# Mutating a minibinder against a phage tail assembly chaperone

A tyrosine sits in a loop just beyond an alanine-rich helix, offering a binder both an aromatic ring to lean on and a hydroxyl for hydrogen bonding. It belongs to our target, a tail assembly chaperone from an unclassified Caudoviricetes phage.

Target sequence: MTAASSRDKQITIDGNTWTLRMSIKAVLRLKDHWGLKSDDEVVRRLNKPGITDVADLVWAGLSTHHPDVPHEKVIEAIDNEGLGSVADSVNKAIAGAVASEYGDQGPPAQGAAEDAP

The starting binder has 73 residues in three helices: SKEELIKEMKELIKEAFKYNEKSKNPEIAQKYVGVMLALQLLIKDKNISLEEREKKFEEAKKLFEKIKKEAEQ

Every structure and outcome here is a computer prediction, with nothing measured at the bench.

That tyrosine, target Y102, initially meets binder K10, I13 and I43. The binder's first helix lies along target A95, G96 and A99, while its second also reaches across to target I24, V27 and the loop from L46 to P49. Mutated positions always belong to the binder. Each mutant is built from and compared with the reference, meaning the best design so far.

## V to I at position 33

With isoleucine in place, the binder is predicted to outperform the starting design. On helix 2, valine touches target A95, whereas isoleucine also reaches N91 and I94. Its extra carbon probably fills space against the target helix while retaining valine's branched, nonpolar character. This mutant becomes the reference.

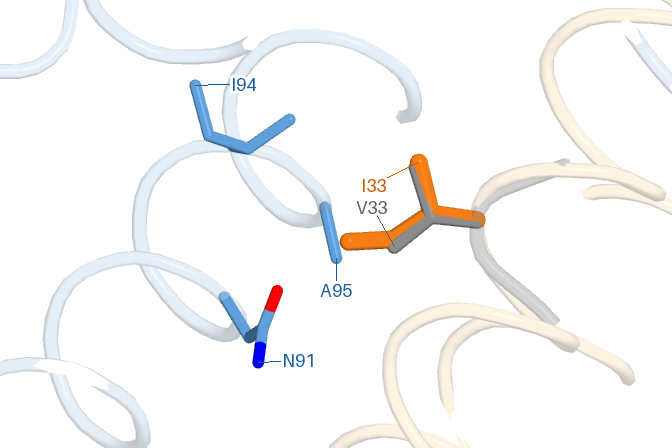
V to I at position 33 beside target N91, I94 and A95, with the old side chain gray, the new one orange and target residues blue. Here and below, any dashes link polar atoms that lie close in one sampled model; the text follows the consensus of the predictions, so the two can differ.

## E to A at position 27 and K to H at position 44

If the binder takes on both mutations, its engagement is expected to improve. Both lie on helix 2, where position 27 touches target P49 before and after. K44 forms a salt bridge with target E101 but sits near the positive R7; histidine instead rests against target I24 and hydrogen-bonds to Y102. Less charge repulsion may help, though this pair alone cannot assign credit. Both mutations are carried forward.

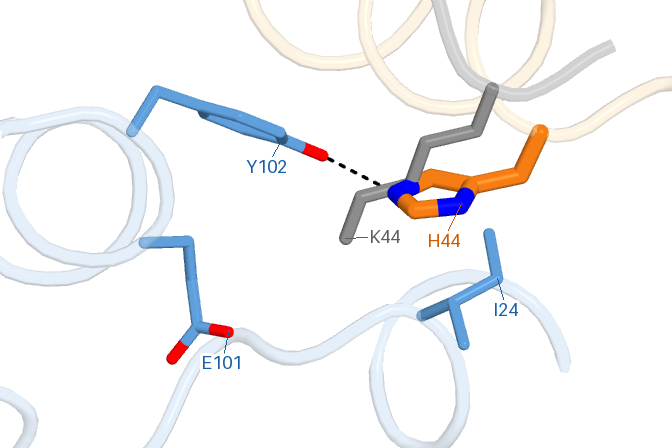
K to H at position 44, with target I24, E101 and Y102.

## Q to F at position 40

According to the prediction, phenylalanine makes the binder far worse at holding the target. From helix 2, glutamine hydrogen-bonds to target Y102 and the backbone of M22. The ring touches target S23, I24, V27 and E101 but cannot make those bonds, and the new packing apparently fails to compensate.

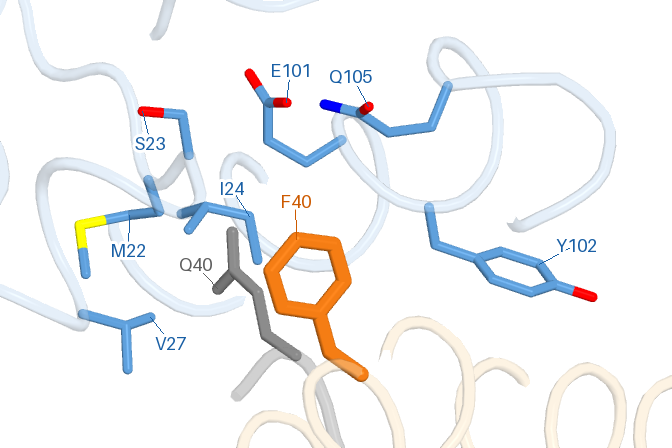
Q to F at position 40, with target M22, I24, V27, E101 and Y102.

## E to Q at position 21

With glutamine here, the binder roughly matches the reference in predicted binding. The helix 1 glutamate only grazes target K92, while glutamine lies against it and hydrogen-bonds to its backbone. Such bonds may merely replace bonds to water, so added contacts need not bring a gain. The reference keeps E21.

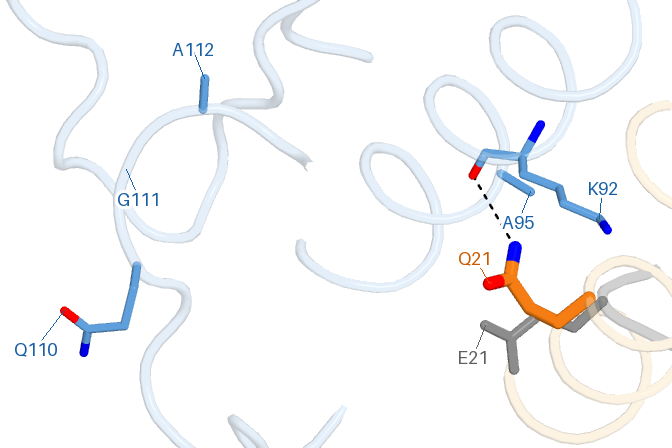
E to Q at position 21, with target K92 and A95.

## F to L at position 17

If leucine goes in, modelled engagement is impaired. On helix 1, phenylalanine covers target A95, G96 and A99, but leucine misses G96. Alanine and glycine leave a shallow surface on a helix, which a broad ring probably covers better than a smaller, branched side chain. F17 stays.

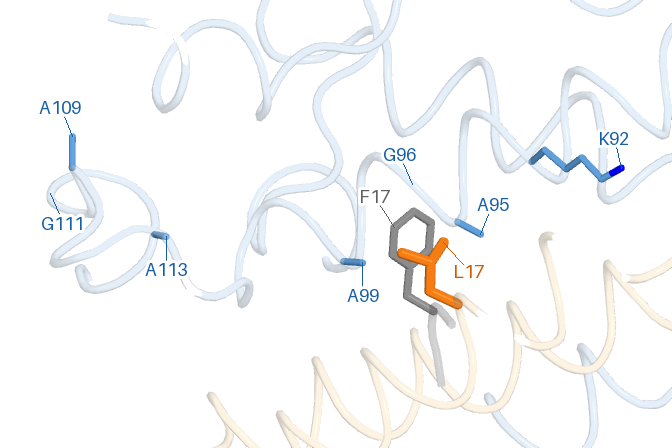
F to L at position 17, with target A95, G96 and A99.

## I to P at position 43

The prediction has proline making the binder much worse at holding the target. Isoleucine leans on target Y102, and the mutant cannot be placed reliably against the target. Proline lacks the backbone NH needed for helical hydrogen bonding, so it may distort the end of helix 2.

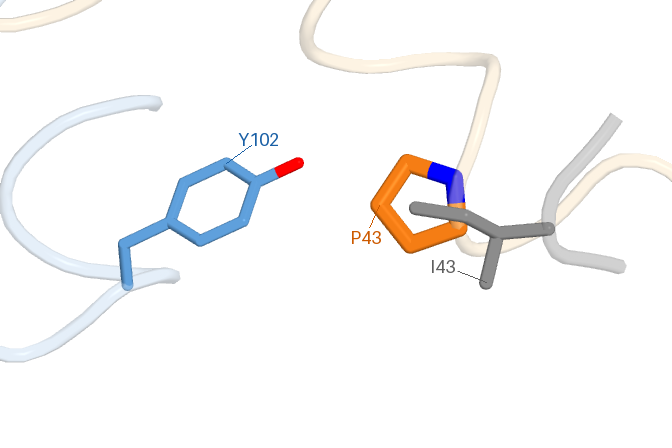
I to P at position 43, with target Y102.

## M to G at position 36 and L to I at position 37

With this pair in place, the binder is computed to fall far below the reference. In the middle of helix 2, M36 covers target A95, V98 and A99, and L37 meets target V42. The mutant yields no trustworthy complex. Glycine removes a side chain, and both replacements favor helices less, but their effects cannot be separated.

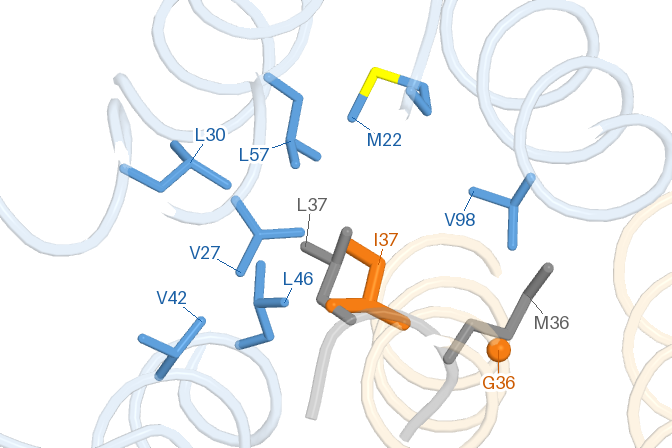
M to G at position 36 and L to I at position 37, with target V27, V42 and V98.

## N to K at position 20

If the binder takes on lysine, its engagement is expected to suffer greatly. Both residues touch target A95 from helix 1, so the contacts do not explain the loss. A positive charge near target K92 is one possible cause.

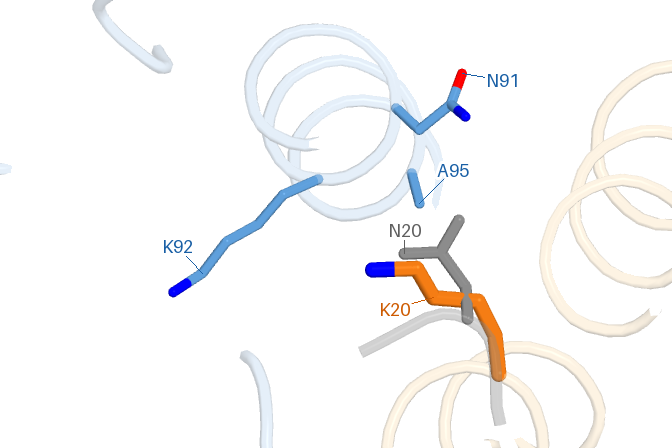
N to K at position 20, with target N91, K92 and A95.

## F to K at position 17 and N to F at position 20

According to the prediction, these helix 1 mutations weaken the binder's hold. K17 keeps target A99 and forms a salt bridge with D104, but gives up A95 and G96. F20 adds target N91 and K92 to its position's contact with A95. The gains may not repay losing the ring at position 17, though either mutation could be responsible.

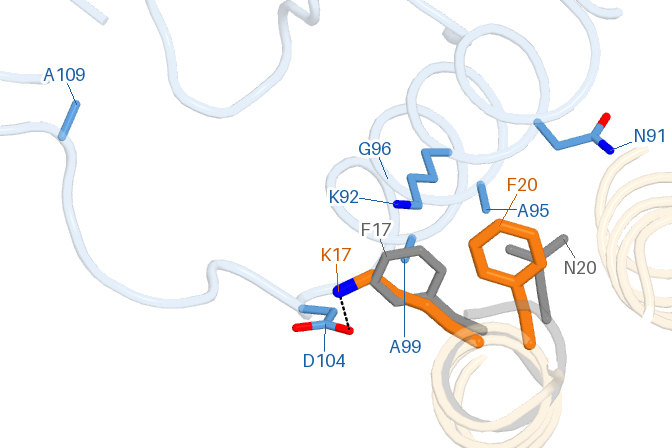
F to K at position 17 and N to F at position 20, with target N91, K92, A95, A99 and D104.

## P to L at position 26

With leucine near the start of helix 2, the binder is predicted to outperform the reference. Proline touches target A87, and leucine extends to D88 as well. Binder Q30 also gains a hydrogen bond to the backbone of target K48. The longer nonpolar side chain may seat this end of the helix more snugly. L26 joins the reference.

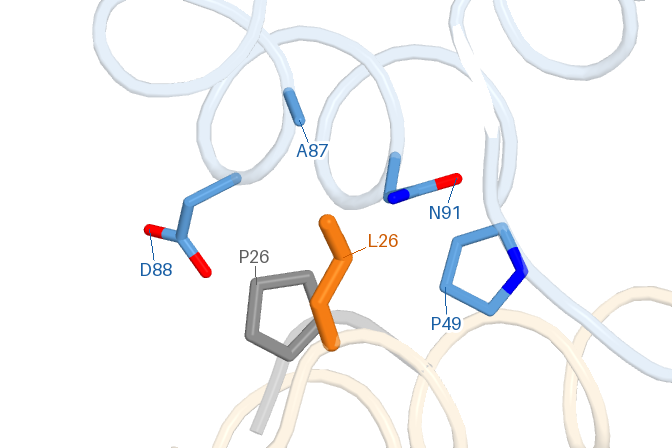
P to L at position 26, with target A87 and D88.

## S to D at position 23 and I to V at position 33

If both mutations are made, computed engagement drops sharply. V33 touches target L57 and A95 but loses N91 and I94, and binder Q30 lets go of target L46, K48 and P49. In the binder's loop, D23 brushes target K92, as serine does, and also the like-charged D88, although binder K24 gains a salt bridge to that aspartate. Undoing the earlier gain at position 33 probably contributes; the share due to D23 is unknown.

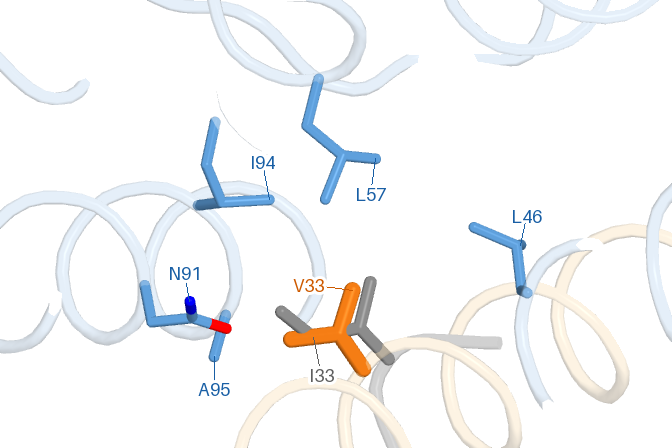
I to V at position 33, with target L57, N91, I94 and A95.

## Q to I at position 30

By the prediction, isoleucine leaves the binder worse at holding the target. It still touches target L46 and P49 from helix 2, but cannot reproduce glutamine's hydrogen bond to the K48 backbone. Loops often expose backbone groups, and this one appears to prefer a polar partner.

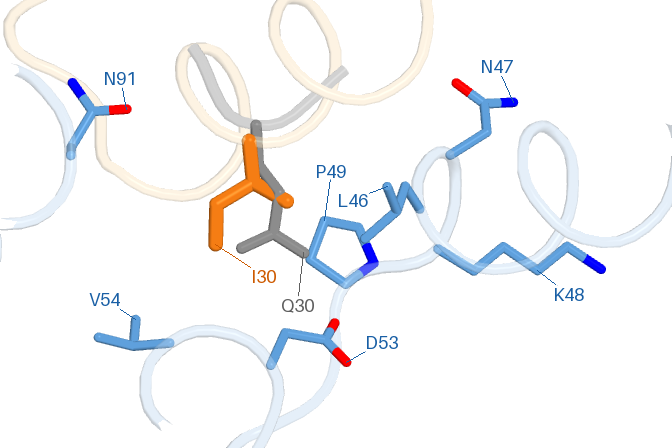
Q to I at position 30, with target L46, K48 and P49.

## A to K at position 27

With lysine here, the modelled binder underperforms the reference. Contact with target P49 persists, but binder Q30 loses target L46 and K48, and binder L37 loses target V42. Glutamate, alanine and lysine all reach P49, so extra length seems to offer little and may unsettle neighboring contacts.

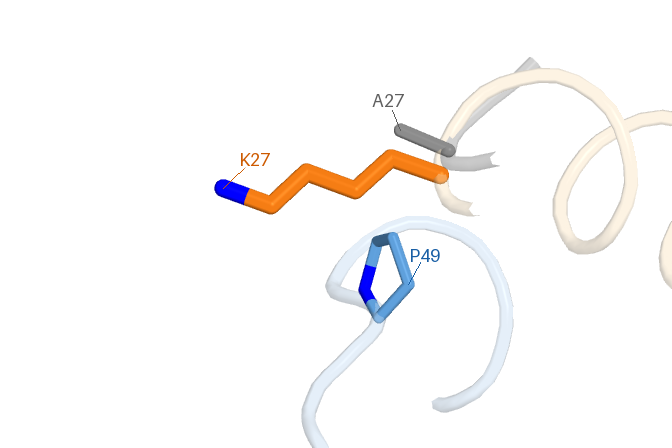
A to K at position 27, with target P49.

## A to F at position 29 and H to K at position 44

If the binder takes on this helix 2 pair, its engagement is expected to be severely impaired. A29 has no consistent target contact, whereas phenylalanine presses against target D88 and N91. K44 trades target I24 and Y102 for the E101 salt bridge, again near R7. Apportioning the loss requires testing each mutation alone.

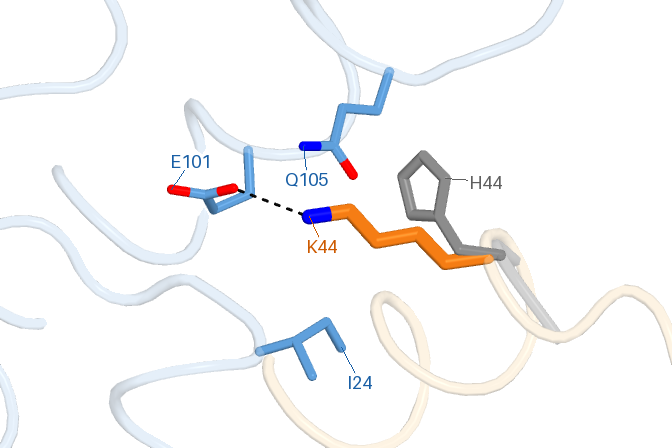
H to K at position 44, with target I24, E101 and Q105 and the old binder overlaid on the new pose.

## A to F at position 29

According to the prediction, phenylalanine alone makes the binder far worse at holding the target. It again meets target D88 and N91, while binder Q30 loses its bond to target K48. The ring may act as a wedge where only a small residue fits comfortably, which could account for much of the preceding loss.

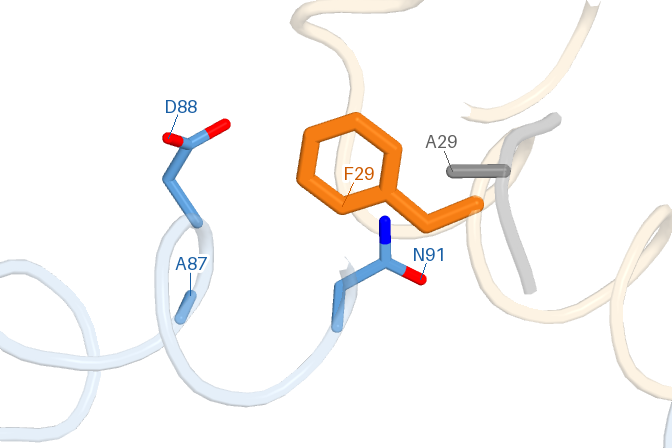
A to F at position 29, with target A87, D88 and N91.

## H to K at position 44

With only lysine restored, the binder is predicted to underperform the reference. Lysine touches target I24 and makes both a salt bridge and a backbone hydrogen bond with E101, yet it loses the Y102 bond and approaches R7. Histidine thus has merit of its own, probably because it bonds to the tyrosine while remaining mostly uncharged.

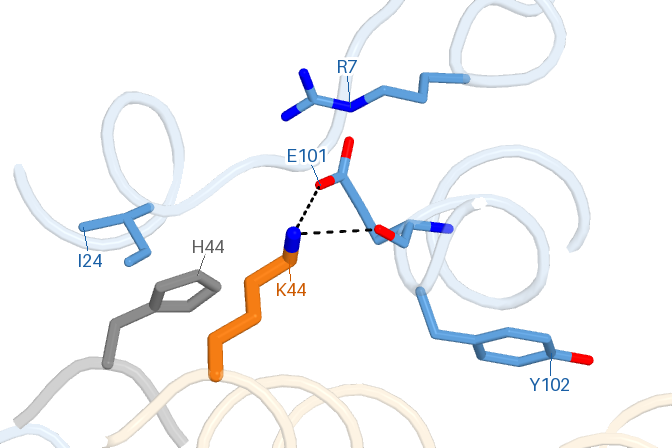
H to K at position 44, with target R7, I24, E101 and Y102.

## F to I at position 17 and A to F at position 29

If both go in, predicted engagement falls steeply. No dependable binding arrangement emerges, so new contacts cannot be read. F29 is already very costly alone, and removing the ring over target A95, G96 and A99 may add to the damage.

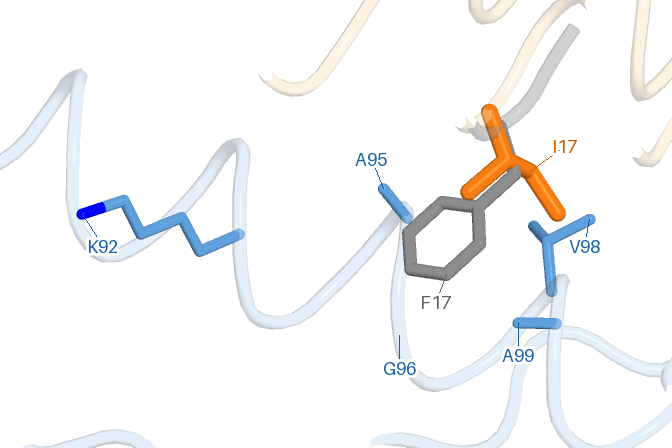
F to I at position 17, with target A95, G96 and A99.

## M to W at position 36 and Q to I at position 40

The prediction gives this mutant a far poorer hold, with its placement on the target uncertain. Tryptophan may be too bulky where flexible methionine fits against target A95, V98 and A99. Isoleucine cannot make glutamine's hydrogen bonds to target M22 and Y102. Either change could drive the loss.

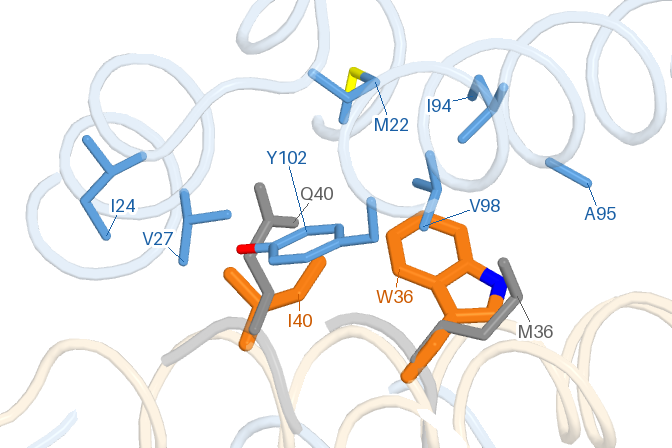
M to W at position 36 and Q to I at position 40, with target M22, A95, V98 and Y102.

## E to I at position 21

With isoleucine in place, the binder is expected to perform about as well as the reference. Like glutamate, it only skims target K92. Charged, polar and nonpolar residues all fare similarly here, suggesting a tolerant position at the rim. E21 is retained.

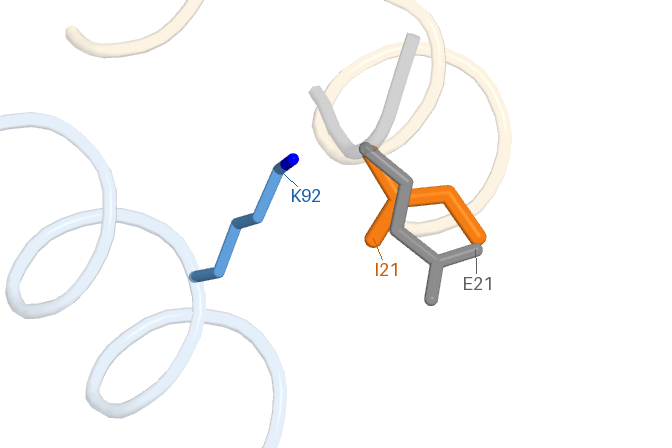
E to I at position 21, with target K92.

## What this target wants from a binder

The best design combines P to L at position 26, E to A at position 27, V to I at position 33 and K to H at position 44. It is predicted to bind far better than the start, with a confidently modelled interface.

Final sequence: SKEELIKEMKELIKEAFKYNEKSKNLAIAQKYIGVMLALQLLIHDKNISLEEREKKFEEAKKLFEKIKKEAEQ

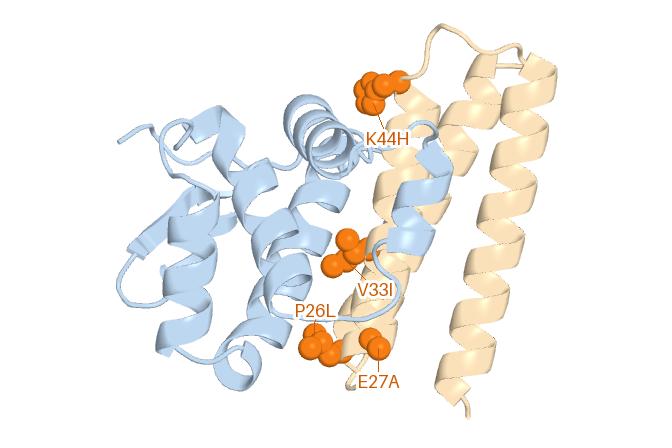
The final complex, with the target pale blue, the binder pale orange and side chains that differ from the start as orange spheres.

The predictions favor close nonpolar packing along the target helix from A87 to A99. On the binder, that means leucine at 26, isoleucine at 33, an aromatic ring at 17 and probably flexible methionine at 36, which is mutated only in pairs. Binder L37 and I43 extend the packing to target V42 and Y102, respectively.

Against the target's loops, they favor uncharged hydrogen-bonding side chains: binder Q30 for the backbone of target K48, binder Q40 for target Y102 and the M22 backbone, and binder H44 for the same tyrosine. Small alanines suit binder positions 27 and 29, while position 21 accepts varied chemistry.

They disfavor lysine at binder positions 20, 27 and 44, a bulky ring at 29, proline at 43, loss of the ring at 17 and nonpolar replacements for the glutamines at 30 and 40. Added bulk appears most useful when it extends existing packing and leaves the hydrogen bonds to the target's loops intact.